# Fitting a nanobody to an ArpU family regulator

The starting design is a nanobody (VHH) that sits against a mostly helical surface of its target, an ArpU family transcriptional regulator from the Bacillus cereus group.

Target sequence: MERQLTLLPAIDDKKVQKDLLDEDERKIVERKFLTNERVKDSDVYHDLLLKKTYFYEKKQSAVKLIATALGII

Starting nanobody: QVQLQESGGGLVQAGGSLRLSCAGSGRTDGIVLTAWFRQAPGKEREFVSSISKGGSFTVYRDSVKGRFTIARDNAANAVYLQMNSLKPEDTAVYYCAALSREELRYYWGQGTQVTVSS

In silico complex, binder last:
């Protein structure tokens, strides 16, 4: 959890979004992490018309890719 | 599978420069990131720098910022690490690593020795 908060500046970087993430990963990152308000995961996957399991797989992939690119993991 | 071959290591005096190369071959279509790591004797391997497949996103560990530059040549399928202002603490085996999107894991080269003398 705390290490994921360290990722917020990188998540906000459009180069990271463009070069590292696929379309669904970008949409999740934009809706969940790049806002000043807390957003429920269910609001995100309902709005994006994604199945719950697929949403969590993509969210996890996005976080892992960014952390790996930053040398954190 | 992707195969990586590092080159360009050697012995250099403090303050000097070296350029490391990482040539990729085999299946490269699933690689989203290439990184350099280093490992000094008796220490854990540590991240040095990374560059995305598109080349627009780069990361450096703090201790090398301003001295090292990572670059990508997509025509040559190669990634370079230009190391300037080298210090004895930069002495290590340097490894190139390629991140597979599908497997979410690194594939590693064999490493190249960099030795920086006083």
């Amino acid at each position: 959890m705390e290490r994921q908060l360290t990722l917020l500046p990188a998540i906000d970087d459009k180069k990271v979004q463009k070069d590292l993430l696929d379309e669904d990963e970008r949409k999740i990152v934009e809706r969940k992490f790049l806002t000043n308000e807390r957003v429920k995961d269910s609001d995100v996957y309902h709005d994006l018309l994604l199945k719950k399991t697929y949403f969590y797989e993509k969210k996890q992939s996005a976080v892992k890719l960014i952390a790996t690119a930053l040398g954190i993991i | 599978q992707v195969q990586l071959q590092e080159s360009g290591g050697g012995l250099v005096q403090a303050g000097g420069s070296l350029r490391l190369s990482c040539a990729g071959s085999g299946r490269t279509d699933g690689i989203v990131l290439t990184a350099w790591f280093r490992q000094a004797p008796g220490k854990e391997r540590e991240f040095v720098s990374s560059i995305s497949k598109g080349g627009s996103f780069t990361v450096y560990r703090d201790s090398v910022k301003g001295r090292f530059t990572i670059a990508r040549d997509n025509a040559a399928n190669a990634v370079y690490l230009q190391m300037n202002s080298l210090k004895p603490e930069d002495t290590a085996v340097y490894y190139c690593a390629a991140l597979s999107r599908e497997e979410l894991r690194y594939y590693w080269g064999q490493g190249t020795q960099v030795t920086v003398s006083s």

Numbering is sequential along each chain and follows no antibody scheme. All structures and binding outcomes here are computed predictions, not measurements.

The nanobody's CDR2 loop hydrogen-bonds to target Asp19, while CDR1 rests against target Leu20 and Ala69. CDR3 covers target Lys64, Leu65 and Thr68 and forms salt bridges with Asp22 and Glu25. Framework Phe47 meets target Gly71.

Each design mutates the baseline, the best nanobody so far, and is compared with it.

## 1. G55S

Problem: Gly55 in CDR2 only grazes target Asp19. What does a small polar serine do here?

Solution: Predicted affinity is about the same, and the baseline stays. Ser55 remains marginal to the interface, which may explain why, although binder Ser56 and Tyr106 gain hydrogen bonds to the target backbone.

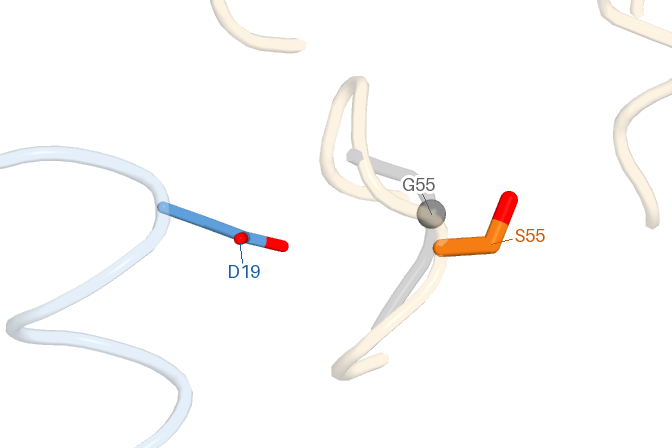
G55S beside target Asp19, with the old side chain in gray, the new one in orange and the target in blue. The close-ups each come from a single predicted structure, whose polar contacts are dashed; only those that persist from model to model count as bonds in the text.

## 2. Y106N

Problem: Tyr106 in CDR3 leans against target Thr68. How does a smaller asparagine fare?

Solution: The design is a far poorer predicted binder and is dropped. The model cannot place it reliably, but a short amide probably cannot replace the ring's broad packing surface.

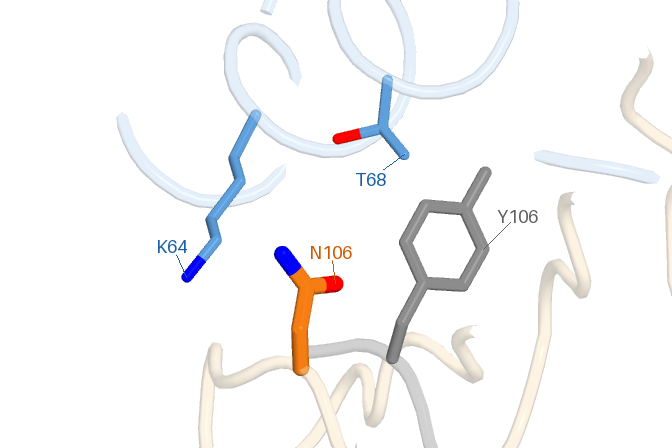
Y106N with target Lys64 and Thr68.

## 3. S50G and G55A

Problem: In CDR2, Ser50 hydrogen-bonds to the backbone of target Ala69, and Gly55 skims target Asp19. What if they become glycine and alanine?

Solution: By the model, this nanobody is much less likely to bind, and its position is uncertain. Losing the hydroxyl or restricting the loop with alanine could be responsible; neither mutation is tested alone or kept.

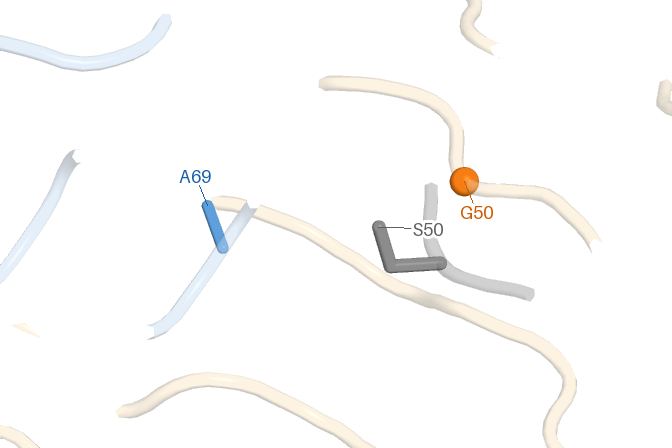
S50G with target Ala69.

## 4. S52N

Problem: Ser52 in CDR2 sits against target Asp19 and hydrogen-bonds to it. What happens with asparagine, another hydrogen-bond donor?

Solution: Predicted affinity decreases sharply, so serine stays. No dependable complex emerges, though the longer amide may fit poorly in the space beside the aspartate.

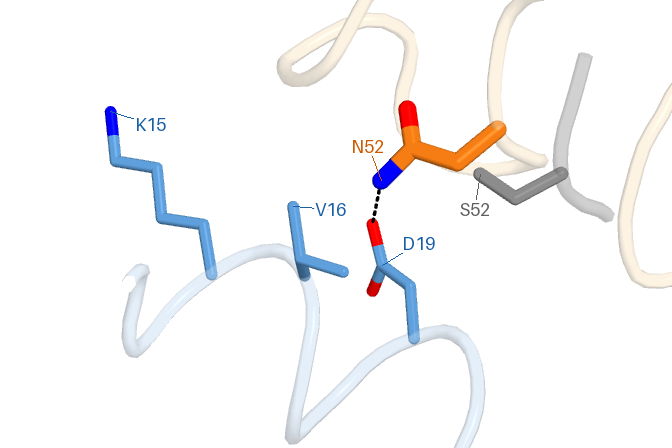
S52N with target Lys15, Val16 and Asp19.

## 5. S52G

Problem: Glycine removes the Ser52 hydroxyl that bonds to target Asp19. How does the model respond?

Solution: The modelled interaction is about as strong, and the baseline stands. Gly52 only brushes target Asp19 and Leu20, but the backbones of binder Gly55 and Phe57 now bond to the aspartate, plausibly compensating.

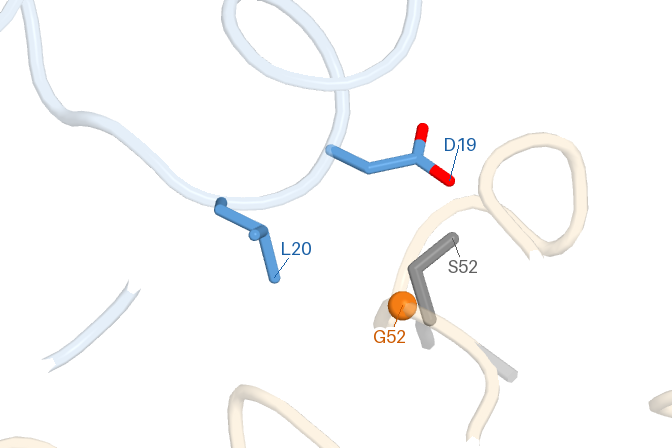
S52G with target Asp19 and Leu20.

## 6. S52T

Problem: Threonine keeps the hydroxyl that Ser52 offers target Asp19 and adds a methyl group. Does that matter?

Solution: Predicted affinity increases, and S52T enters the baseline. Thr52 retains the bond and packing at Asp19, while binder Phe57 gains contact with target Asp13. The compact branched side chain may steady the loop without crowding it.

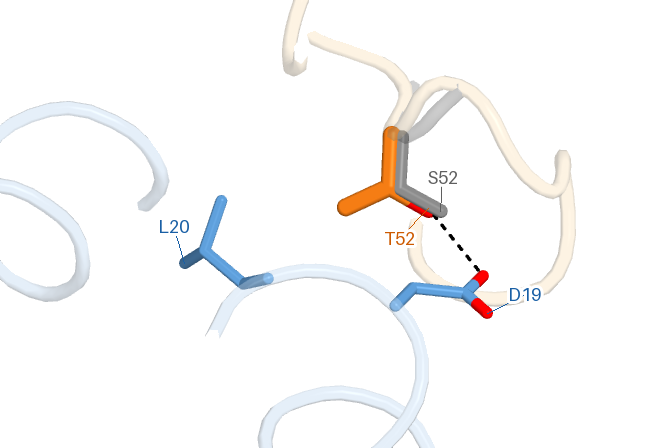
S52T with target Asp19 and Leu20.

## 7. V32I and T52L

Problem: Val32 in CDR1 touches target Leu20, and Thr52 bonds to target Asp19. What do the larger, nonpolar isoleucine and leucine bring?

Solution: The modelled interaction gets much weaker, and both are discarded. Ile32 makes only glancing contacts. Leu52 meets target Val16 and Asp19 without a hydrogen bond, and binder Ser56 loses its backbone bond to Asp19. Crowding a carboxylate with hydrocarbon is a likely cost, though V32I may contribute.

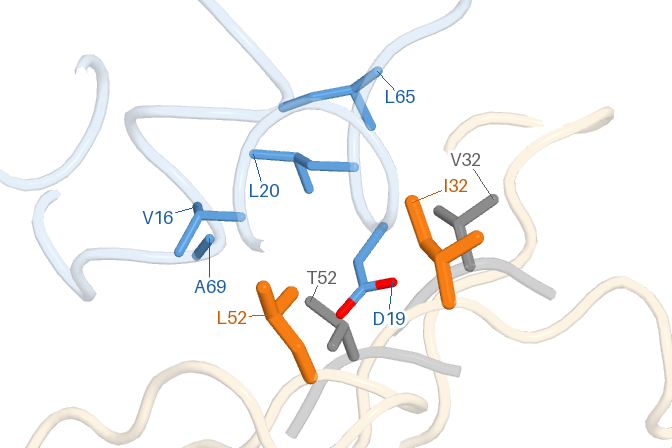
T52L and V32I with target Val16, Asp19, Leu20 and Leu65.

## 8. R101H

Problem: Arg101 in CDR3 forms salt bridges with target Asp22 and Glu25 and bonds to the Leu20 backbone. How does histidine compare?

Solution: This is a poorer predicted binder, so arginine remains. His101 touches target Asp22, Glu25 and Leu65 and hydrogen-bonds to Glu25, but the salt bridges and backbone bond disappear. A shorter, mostly neutral side chain probably suits this acidic patch less well.

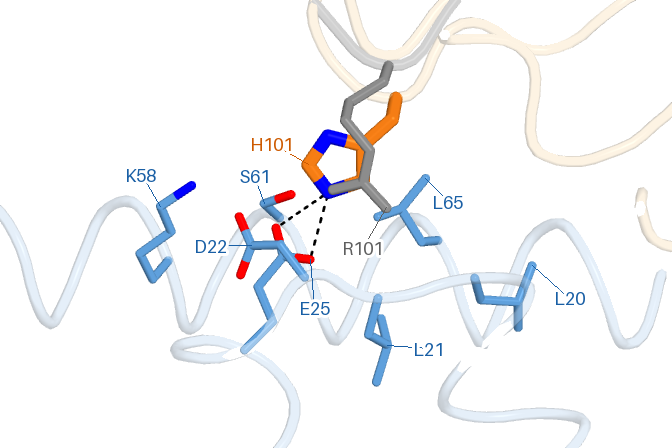
R101H with target Leu20, Asp22, Glu25 and Leu65.

## 9. G54M

Problem: Gly54 in CDR2 scarcely reaches target Asp19. What does a long, flexible methionine change?

Solution: Predicted affinity holds level, and glycine stays. Met54 lies against Asp19, and its backbone and that of binder Gly55 bond to the aspartate. These added contacts do not explain the unchanged result.

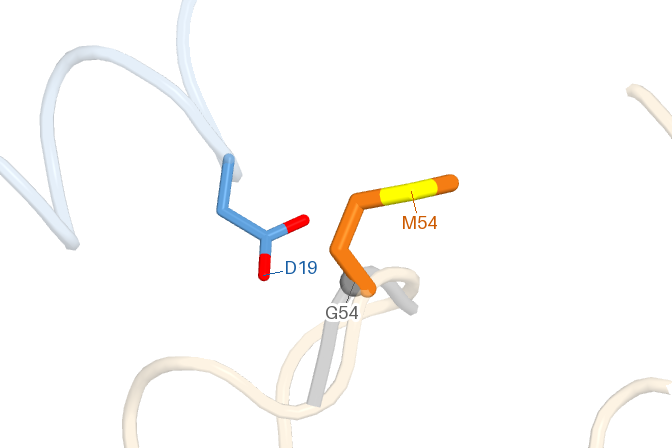
G54M with target Asp19.

## 10. D29S

Problem: Asp29 in CDR1 has no lasting contact with the target. Does exchanging it for uncharged serine matter?

Solution: The design is about as likely to bind, by the model, and is not adopted. Ser29 also finds no steady partner, suggesting that this position lies outside the interface.

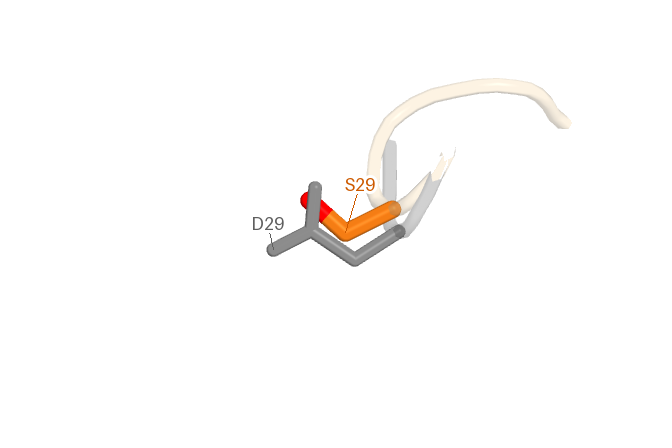
D29S, with no target residue near enough to draw.

## 11. F57Y

Problem: Phe57 in CDR2 contacts target Asp13, Val16 and Leu70. What follows when tyrosine adds a hydroxyl to the ring?

Solution: The modelled interaction is essentially unchanged, and the baseline remains. Tyr57 keeps those partners and adds target Lys15, but forms no hydrogen bond to the target, so the hydroxyl seems to offer little.

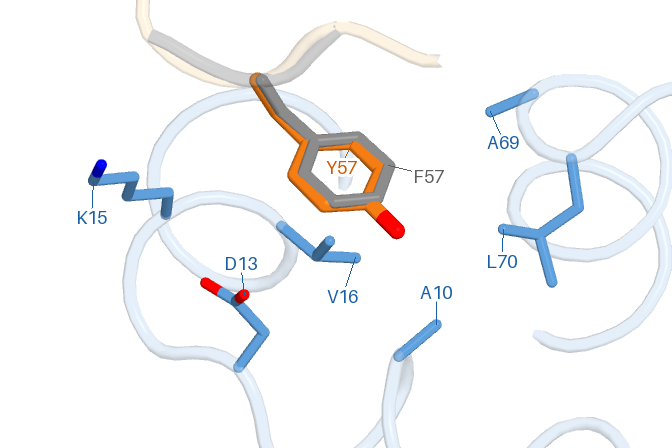
F57Y with target Asp13, Lys15, Val16 and Leu70.

## 12. G54R and R101Y

Problem: Gly54 lies at the edge of target Asp19, while Arg101 pairs with target Asp22 and Glu25. What if the first becomes arginine and the second tyrosine?

Solution: Predicted affinity decreases greatly, and the pair is rejected. The model finds no convincing arrangement. Losing the charge at 101 is a plausible cause, consistent with R101H, but G54R could also interfere.

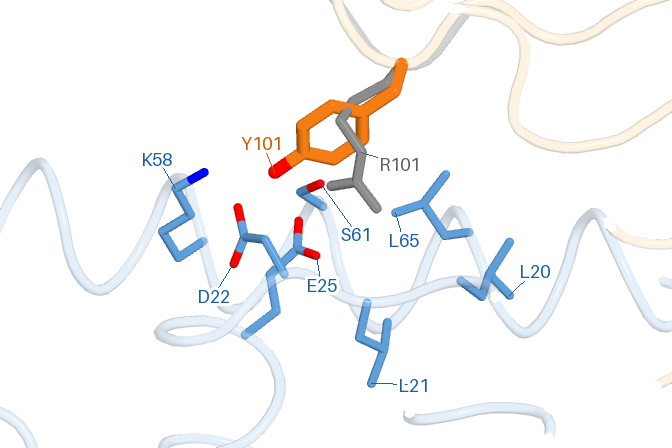
R101Y laid onto the baseline's pose, with target Leu20, Asp22 and Glu25.

## 13. V32A

Problem: Val32 in CDR1 rests on target Leu20. What comes of trimming it to alanine?

Solution: The result is a comparable predicted binder, so valine stays. Ala32 just brushes target Leu65, and binder Thr52 and Phe57 lose some packing. New backbone bonds from binder Gly54 and Gly55 to target Asp19 may offset those losses.

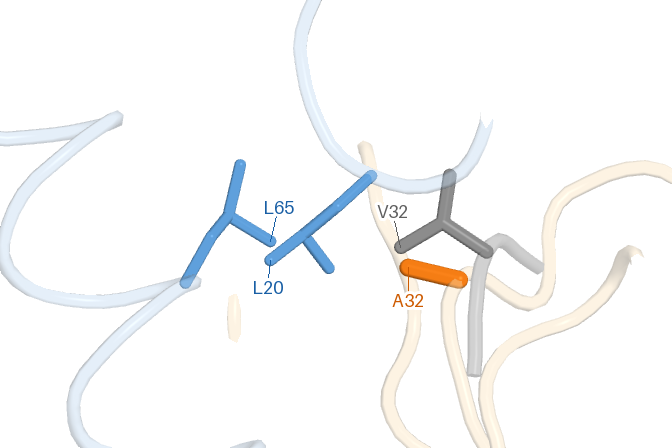
V32A with target Leu20 and Leu65.

## 14. L33M

Problem: Leu33 in CDR1 nestles against target Thr68 and Ala69. How does methionine, also hydrophobic but unbranched, perform?

Solution: The model makes this design far less likely to bind, and leucine is retained. Without a trustworthy structure the cause is unclear, but the site may depend on leucine's shape as well as its hydrophobicity.

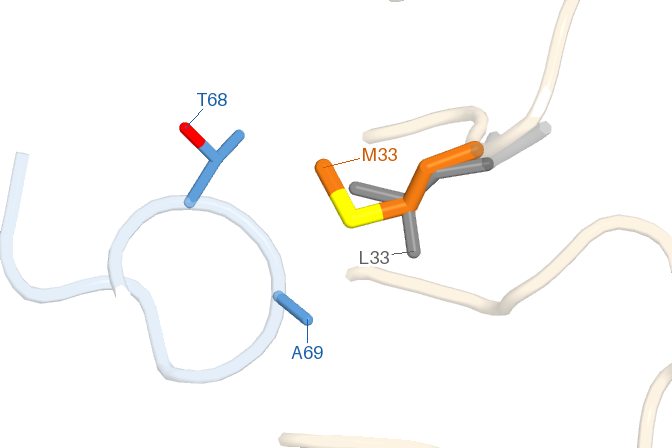
L33M with target Thr68 and Ala69.

## 15. L99F and L104F

Problem: In CDR3, Leu99 touches target Thr68, while Leu104 meets target Ser61, Lys64 and Leu65 and bonds through its backbone to Lys64. What if both become phenylalanine?

Solution: The modelled interaction gets stronger, and both join the baseline. Phe99 spans target Leu65 and Thr68, and binder Arg101 also gains contact with Leu65. Phe104 keeps Lys64 and Leu65 but lacks the backbone bond. Broader rings may cover this helix more fully, though neither mutation can be credited alone.

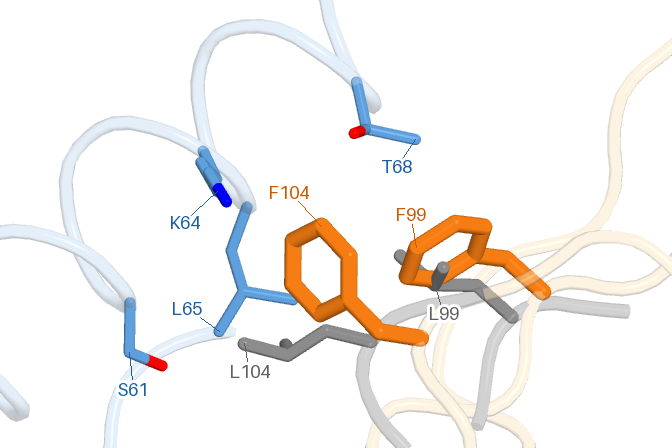
L99F and L104F with target Ser61, Lys64, Leu65 and Thr68.

## 16. S56N

Problem: Ser56 in CDR2 touches target Lys15 and bonds to target Asp19 through both backbone and side chain. What does asparagine do in its place?

Solution: Predicted affinity hardly moves, and serine stays. Asn56 preserves these interactions and adds packing against Asp19, so either polar side chain appears able to do the job.

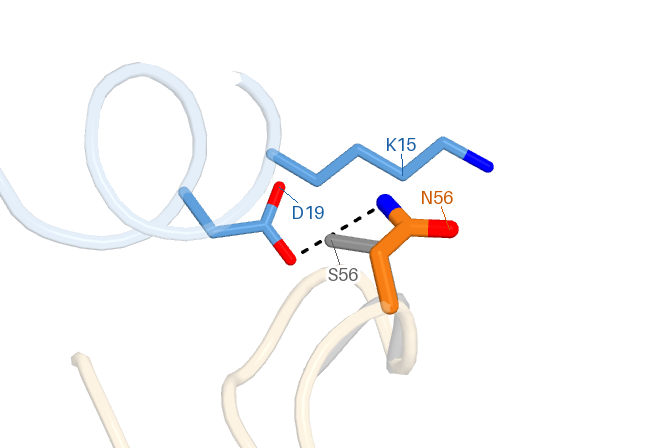
S56N with target Lys15 and Asp19.

## 17. F57L

Problem: Phe57 now lies against target Asp13, Lys15 and Val16. What is the effect of replacing its ring with leucine?

Solution: The design is a better predicted binder and becomes the baseline. Leu57 contacts only Val16, while binder Ser56 also reaches that valine and the Gly54 backbone bonds to target Asp19. A smaller hydrophobic group may let CDR2 settle more snugly.

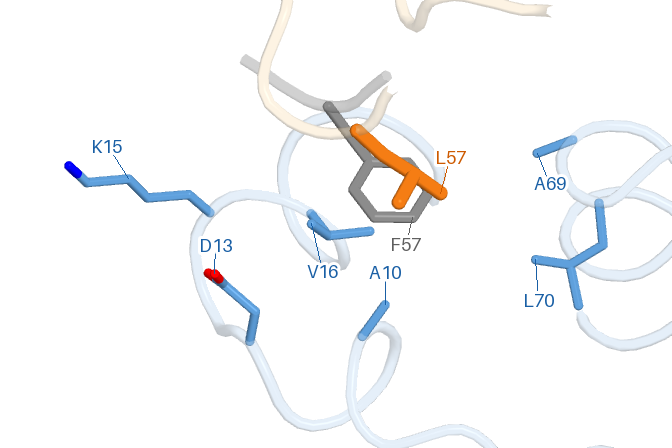
F57L with target Asp13, Lys15 and Val16.

## 18. L57Y and R101L

Problem: Leu57 touches target Val16. Arg101 engages target Leu20, Asp22, Glu25 and Leu65, but sits near the target's similarly charged Lys58. How do tyrosine at 57 and leucine at 101 fare together?

Solution: The modelled interaction gets far weaker, and neither is kept. No reliable placement is found. The lost salt bridges probably outweigh any relief from charge repulsion, although restoring a ring at 57 may add to the cost.

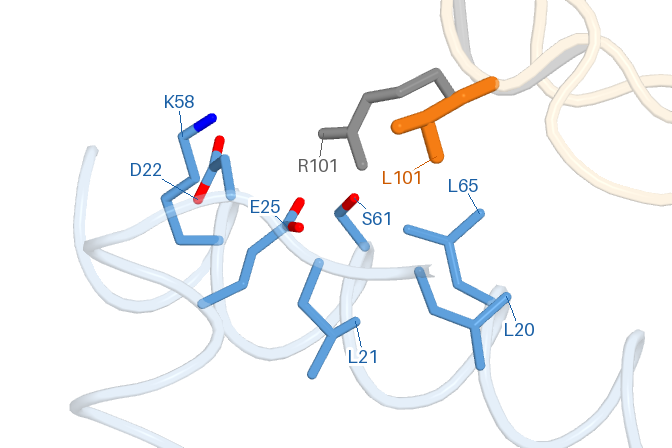
R101L laid onto the baseline's pose, with target Asp22, Glu25 and Lys58.

## The final design

The best design carries S52T, F57L, L99F and L104F. It is a far better predicted binder than the starting nanobody, and its interface is modelled with moderate confidence.

Final nanobody: QVQLQESGGGLVQAGGSLRLSCAGSGRTDGIVLTAWFRQAPGKEREFVSSITKGGSLTVYRDSVKGRFTIARDNAANAVYLQMNSLKPEDTAVYYCAAFSREEFRYYWGQGTQVTVSS

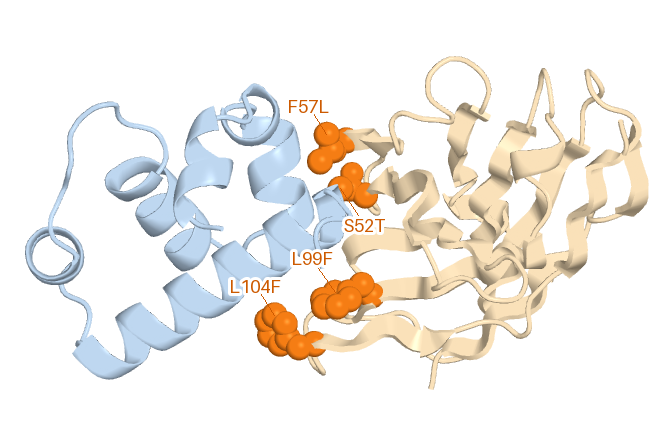
The final complex, with the target in pale blue, the binder in pale orange and side chains that differ from the start as orange spheres.

## What this target wants from a binder

Around target Asp19, the predictions favor a compact CDR2 rich in hydrogen-bond donors: threonine at binder position 52, serine or asparagine at 56, and the loop's own backbone. Beside target Val16, they prefer leucine at 57 to phenylalanine.

At the acidic patch of target Asp22 and Glu25, they favor the long, positive Arg101. Along the target helix from Ser61 to Ala69, they favor packing from binder Leu33, Tyr106 and the Phe99 and Phe104 pair, with Ser50 bonding to the target backbone.

The models argue against asparagine at binder positions 52 or 106, methionine at 33 and replacing Arg101. Leucine at 52 and glycine at 50 are also suspect, though each appears only alongside another mutation. The single mutations tried at 29, 32, 54 and 55 leave predicted affinity about level, even when they add hydrogen bonds.